The target was a DUF2789 domain-containing protein.

Target sequence: MDTTPVDLSHLFEQLGLEGQPNAIAQFMATHKLTSQIHFIEAPFWTQAQKSFLTEALEADAQWTELIEQLDTQLRKP

Starting antibody Fv, numbered sequentially along each chain: VH: QVQLQESGAGLVKPSETLSLTCGVAGGWNRLLPWSWIRQPPGKGLEWIGEIFSGDITNYNPSLKSRVTISVDTSKSQFSLKLSSVTAADTAVYYCARSIFSIRRNFFFGYWGQGTLVTVSS VL: DIQMTQSPSILSASVGDRVTITCRASQSISDKLAWYQQKPGKAPTLVIYDADTLESGVPSRFSGTESGTEFTLTISSLQPDDFATYYCQQQDSYPLTFGQGTKLEIK

Computed backbone of the complex, before any changes:
Amino acid sequence: MDTTPVDLSHLFEQLGLEGQPNAIAQFMATHKLTSQIHFIEAPFWTQAQKSFLTEALEADAQWTELIEQLDTQLRKP
Amino acid sequence: QVQLQESGAGLVKPSETLSLTCGVAGGWNRLLPWSWIRQPPGKGLEWIGEIFSGDITNYNPSLKSRVTISVDTSKSQFSLKLSSVTAADTAVYYCARSIFSIRRNFFFGYWGQGTLVTVSS
Amino acid sequence: DIQMTQSPSILSASVGDRVTITCRASQSISDKLAWYQQKPGKAPTLVIYDADTLESGVPSRFSGTESGTEFTLTISSLQPDDFATYYCQQQDSYPLTFGQGTKLEIK
């Protein structure tokens, strides 16, 4: 059993993005979701990123909590 | 396994508010759409609305002025209120959760068993 | 609103028959079409999604195709368990809409 927690840095790396704190902050500052668009429908995801996110949401509770955190952050002004 | 169960009063008086709760066992996920769909006896299916990301809703325009869908994440539940009901609102009410396909589409993958709500005339 | 028109409304068939049910969208919906099966007194169950993809656990005798705005559900060799009402549903535009249903009956 892997007891090492995943974090937002790990999620960004799975998405092929830089996982350093300043890179994450920059991503969140430049990528926003409007109130009527679903997280997966955001235009800034690549096809590979959408495939990972959809698989994670159906299969992996560890990623699901982090994706929920990301959704919340991307909807903040 | 995701399991959904509708509950609420099966008889509602005209002009009152229809109120239903969907309890969810397994697979609670506030990101995926949670929906209400109804079916008048002997008739087809009508989408009522959905909620996702905790509080983002889309309602059928034909019902929008009378519909409220809300969530209670602490109880893994979401609810439907339909105000000012008439006999035309008599139907079997289903709750449903969408699945997300790899082609970026949502479809109703999980349904509750349905509950009949009769509006007495 | 996108209108989904199914034909026929009622289809009588025998076990072993090949049956086809059609659904026409009033405008382009891409591949954003599902088929549901509903037996009396039961909730609908998903059969086909993305116009042509079989849901997990659905027998391979079911298939879906699309051509423009016309979508078909085909059952290649009808079994007793397949007698039910079938609905198509579009996910392209709000409000989400269903076809009026096709009742598949034993002949």

All structures and binding effects here were model predictions, and experiments might show otherwise.

## Mutant 1: heavy F52G

Heavy F52 in CDR-H2 lay against target I37 and H38. Predicted binding worsened with F52G, so the start remained the working design. The mutant could not be placed reliably, but losing the ring probably removed useful packing.

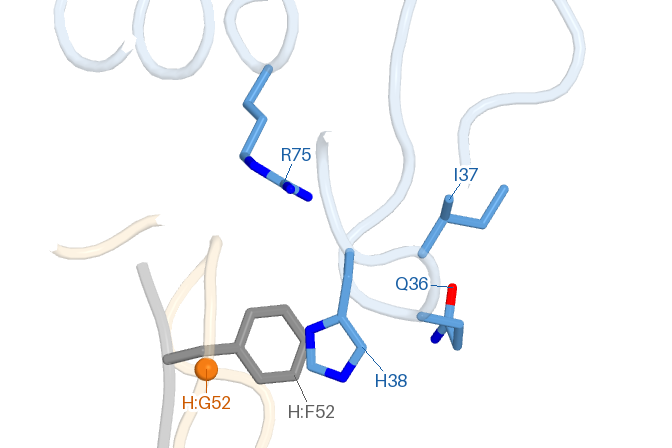
Heavy F52G near target Q36, I37, H38 and R75, with old side chains gray, new ones orange and target residues blue. Throughout, dashed lines are the polar contacts of just the one model drawn; only those that persist from model to model count as bonds in the text.

## Mutant 2: heavy S53R

Heavy S53 in CDR-H2 hydrogen-bonded to target D71. With S53R, the binder was predicted to bind more tightly, and this became the working design. The arginine formed a salt bridge with D71, which apparently outweighed the like charge of nearby target R75. Heavy R30 meanwhile traded its bonds to target D71 and T72 for a salt bridge with E68.

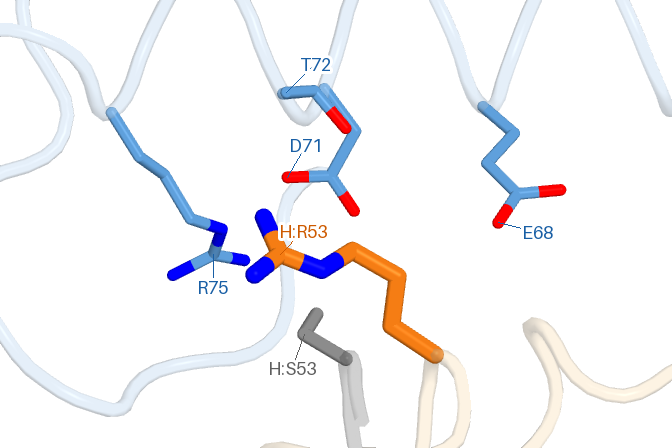
Heavy S53R near target E68, D71, T72 and R75.

## Mutant 3: light Q91S

Light Q91 in CDR-L3 had no consistent contact with the target. Following Q91S, the target was expected to be bound less well, and the mutation was dropped. Serine made no lasting contact either. The effect may have passed through CDR-H3, where heavy F100 changed partners and heavy R104 lost target S51.

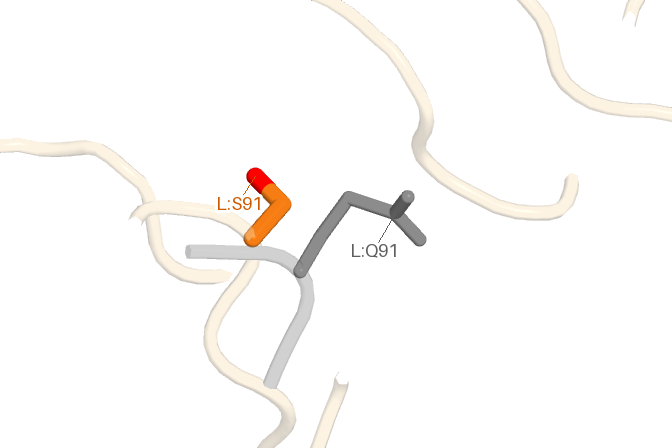
Light Q91S, with no target residue close enough to draw.

## Mutant 4: heavy N29R/R104G

Heavy N29 in CDR-H1 hydrogen-bonded to target T64 and the L57 backbone, while heavy R104 in CDR-H3 contacted target K50, S51 and T54. The computed effect of N29R/R104G on binding was favorable, and both mutations were kept. Heavy R29 formed a salt bridge with target D60 and a hydrogen bond to the E58 backbone, whereas heavy G104 only grazed the surface. Adding positive charge beside acids and removing it near target K50 could both have helped.

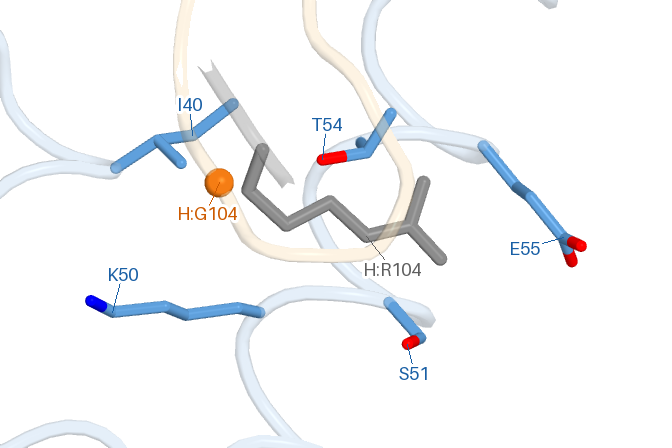
Heavy R104G near target I40, K50, S51, T54 and E55.

## Mutant 5: heavy R103V

Heavy R103 in CDR-H3 only brushed target Q47 and K50. Predicted binding held with R103V, and the working design was unchanged. Valine made the same faint contacts, suggesting that this side chain contributed little.

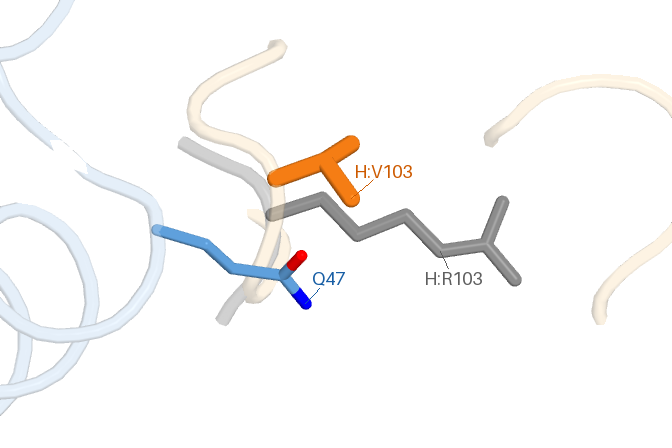
Heavy R103V near target Q47.

## Mutant 6: light Q91S

In the current working design, light Q91 hydrogen-bonded to target E41. With Q91S, the modelled binder appeared to bind more tightly, and the mutation was kept. Serine lost that bond and gained no stable contact, so the contacts did not explain the result. The reversal from mutant 3 suggested a dependence on heavy N29R/R104G.

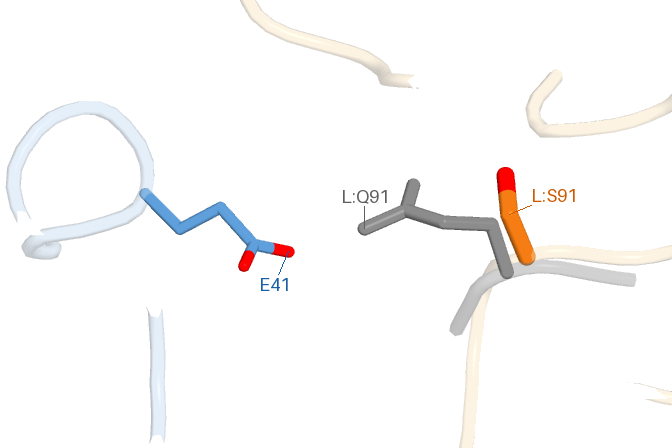
Light Q91S near target E41.

## Mutant 7: heavy R29M

Heavy R29 paired with target D60 and bonded to the E58 backbone. Following R29M, predicted binding was far weaker than for the working design, and arginine stayed. Methionine rested against E58 but made neither polar interaction, so a long side chain alone seemed insufficient.

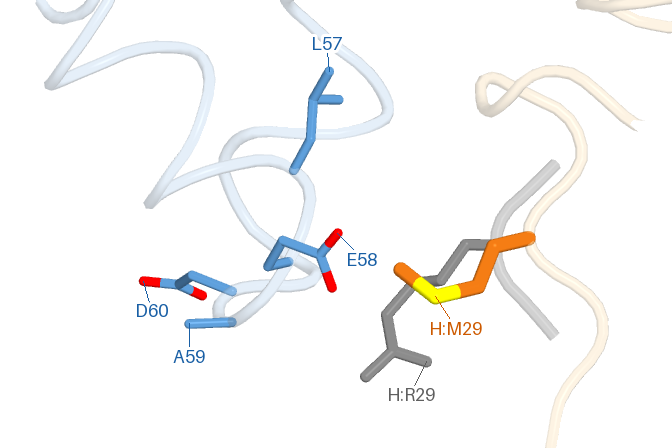
Heavy R29M near target L57, E58, A59 and D60.

## Mutant 8: heavy R29N/F100A

Heavy R29 engaged target E58 and D60, and heavy F100 in CDR-H3 covered target H38, I40 and T54. The prediction for R29N/F100A was unfavorable, and neither mutation was kept. Asparagine bonded only to the target L57 backbone, and alanine retained only T54. This mutant alone could not separate the two losses.

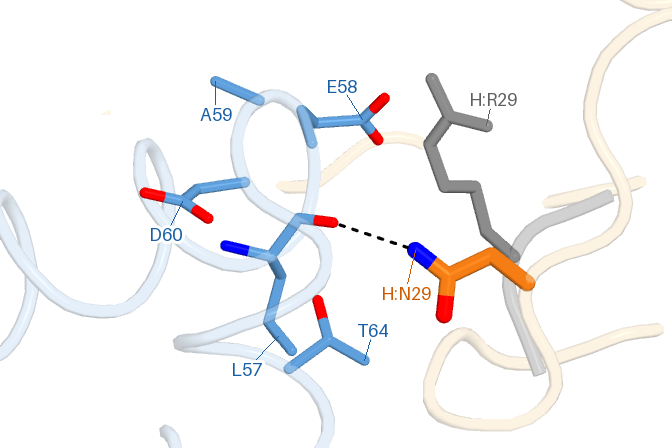
Heavy R29N near target L57, E58, D60 and T64.

## Mutant 9: heavy R29S

Heavy R29, the partner of target E58 and D60, was shortened to serine. Predicted binding worsened greatly with R29S, which was discarded. Serine just skimmed target T64 and was probably too short to reach the acidic pair, despite being polar.

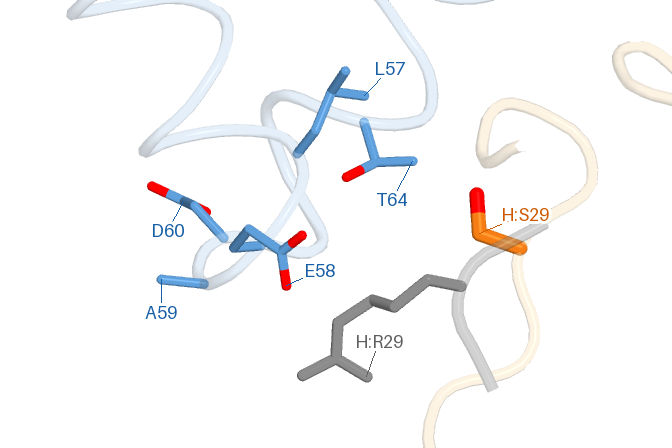
Heavy R29S near target L57, E58, D60 and T64.

## Mutant 10: heavy R29A

Alanine replaced the heavy R29 side chain that reached target E58 and D60. With R29A, the binder was predicted to bind less tightly, and the working design stood. Alanine had only marginal contact with target L57 and D60, and the missing polar bonds likely accounted for the loss. The contacts did not show why it cost less than serine.

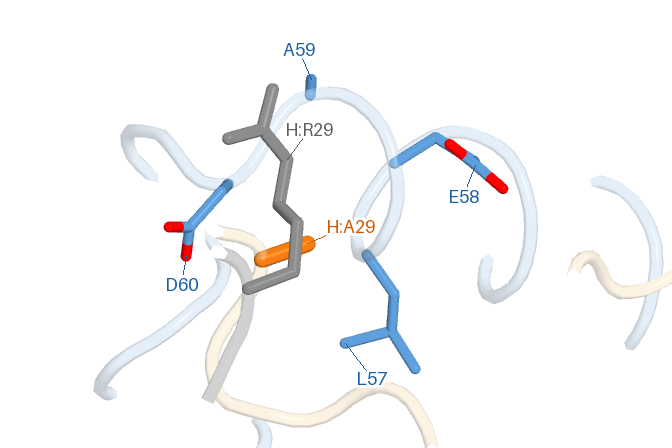
Heavy R29A near target L57, E58, A59 and D60.

## Mutant 11: heavy R29D/L32D

In CDR-H1, heavy R29 held target E58 and D60, and heavy L32 leaned on target L57. Following R29D/L32D, the target was expected to be bound far less well, and both mutations were dropped. No dependable pose emerged. Repulsion from the acidic surface and lost hydrophobic packing were both plausible causes.

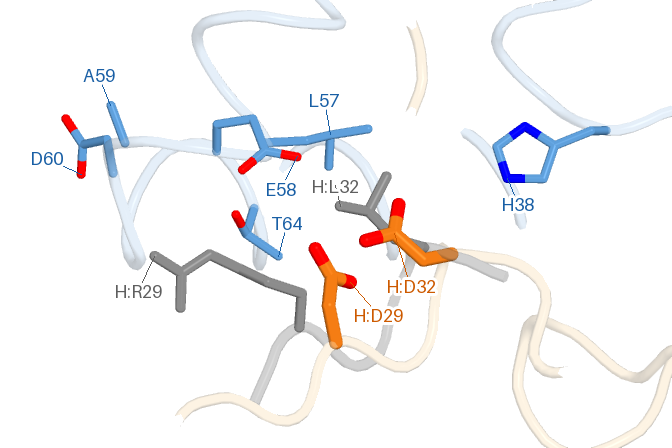
Heavy R29D/L32D near target H38, L57, E58, D60 and T64.

## Mutant 12: heavy R29L

Leucine took the place of heavy R29 beside target E58 and D60. The computed effect of R29L on binding was unfavorable, and it was not kept. Leucine scarcely reached target L57 and E58. Like the other replacements, it seemed to lack arginine's combination of reach, charge and hydrogen bonding.

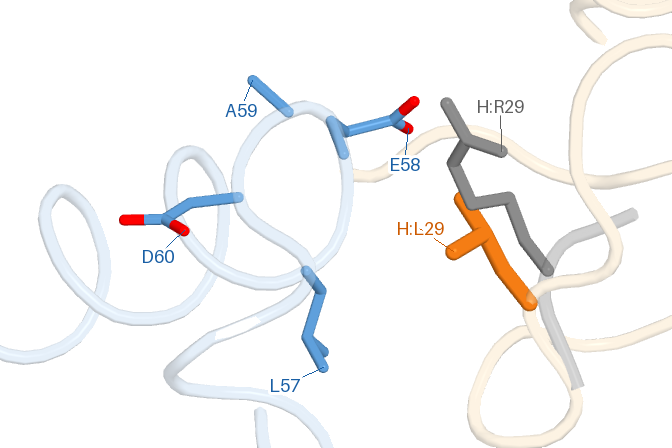
Heavy R29L near target L57, E58, A59 and D60.

## Mutant 13: heavy I102G

Heavy I102 in CDR-H3 hydrogen-bonded through its backbone to target Q47. Predicted binding held with I102G, and the working design retained isoleucine. Glycine made the same backbone bond, which probably made the side chain dispensable.

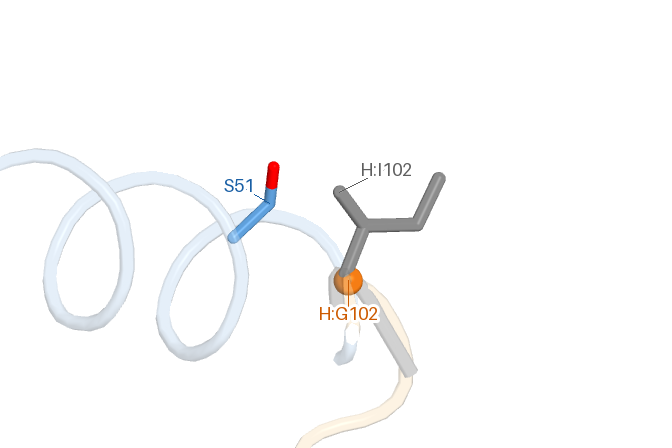
Heavy I102G near target S51.

## Mutant 14: heavy I56W/F106H

Heavy I56 in CDR-H2 sat against target Q36 and R75, and heavy F106 in CDR-H3 against target E41. With I56W/F106H, the modelled binder appeared to bind less tightly, and the pair was dropped. Tryptophan touched target S35 and R75, while histidine hardly met E41. Despite some new contacts elsewhere, heavy F52, T57 and R29 lost interactions with target I37, Q36 and D60, respectively. The bulky indole may have displaced CDR-H2, but neither mutation was tested alone.

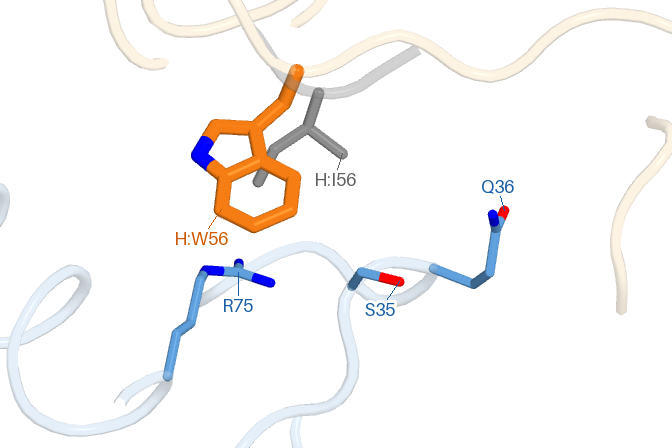
Heavy I56W near target S35, Q36 and R75.

## Mutant 15: heavy F100A

The ring of heavy F100 contacted target H38, I40 and T54. Following F100A, the target was expected to be bound about as well as by the working design, which stayed unchanged. Alanine kept T54, and heavy F106 picked up H38, perhaps compensating. This pointed to heavy R29N as the likelier cost in mutant 8. However, the salt bridge from heavy R29 to target D60 also disappeared here, so that bridge was probably only part of arginine's value.

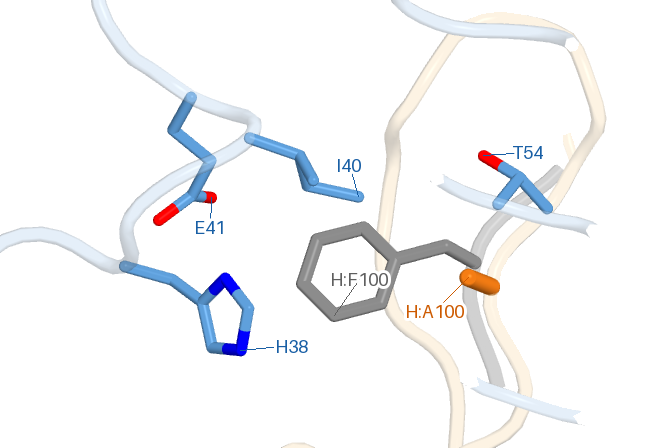
Heavy F100A near target H38, I40, E41 and T54.

## Mutant 16: heavy F106K

Heavy F106 rested its nonpolar ring against acidic target E41. The prediction for F106K was favorable, and it joined the working design. Lysine preserved the packing and added a salt bridge with E41, which heavy F100 now also touched. Complementary charge was the likely benefit.

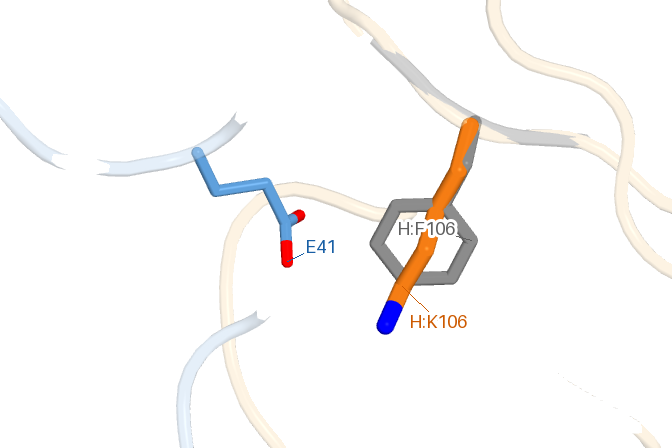
Heavy F106K near target E41.

## Mutant 17: heavy G104Y

Heavy G104 lightly touched target I40, E41, Q47, K50 and T54. Predicted binding worsened sharply with G104Y, and glycine stayed. Tyrosine found no stable contact, while heavy F52, F100 and I102 lost their interactions with target I37, T54 and Q47, respectively. The large ring probably kept CDR-H3 from settling against the target.

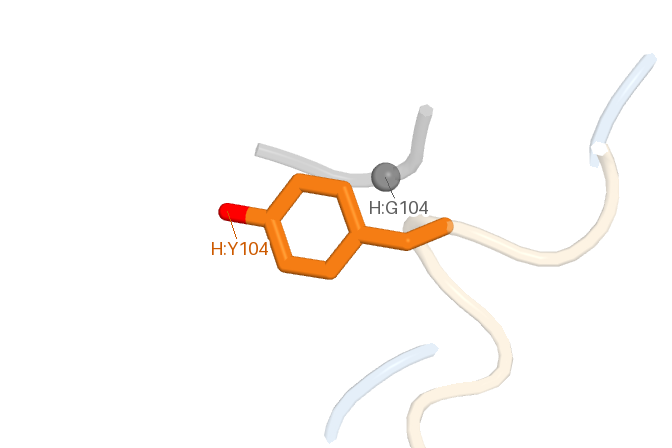
Heavy G104Y, with the old binder laid onto the new pose and no target residue close enough to draw.

## Final design

The best design was mutant 16, carrying heavy N29R/S53R/R104G/F106K and light Q91S. It was predicted to bind far better than the start, with a confidently modelled interface.

Final sequence: VH: QVQLQESGAGLVKPSETLSLTCGVAGGWRRLLPWSWIRQPPGKGLEWIGEIFRGDITNYNPSLKSRVTISVDTSKSQFSLKLSSVTAADTAVYYCARSIFSIRGNKFFGYWGQGTLVTVSS VL: DIQMTQSPSILSASVGDRVTITCRASQSISDKLAWYQQKPGKAPTLVIYDADTLESGVPSRFSGTESGTEFTLTISSLQPDDFATYYCQQSDSYPLTFGQGTKLEIK

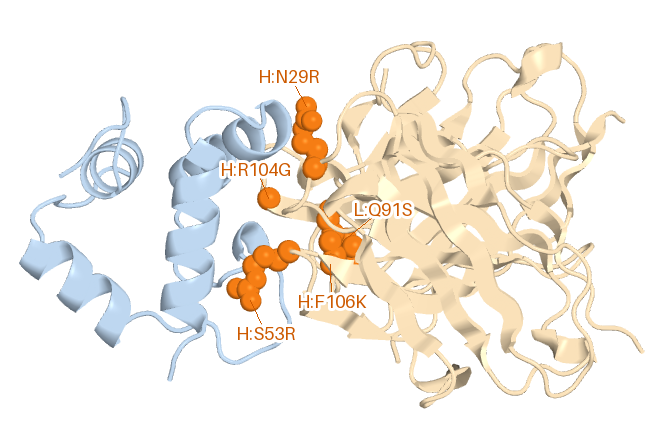
The final complex, with the target pale blue, the binder pale orange and side chains that differ from the start as orange spheres.

## What the target wanted

The predictions favored long, positive side chains facing the target's acids: heavy R29 at E58 and D60, heavy R53 at D71 and heavy K106 at E41. Heavy R30 and R97 also paired with target E68 and E58, although neither was varied. Nonpolar packing accompanied these charges, with aromatic heavy F52 on target I37 and H38, and heavy L31 and L32 around target L57.

In CDR-H3, glycine suited heavy position 104, while heavy 100, 102 and 103 each tolerated a smaller residue. Serine at light 91 was favored only once heavy N29R/R104G was present. The predictions argued against replacing heavy R29, stripping the ring from heavy F52 or putting tyrosine at heavy 104, and against the pairs heavy R29D/L32D and I56W/F106H.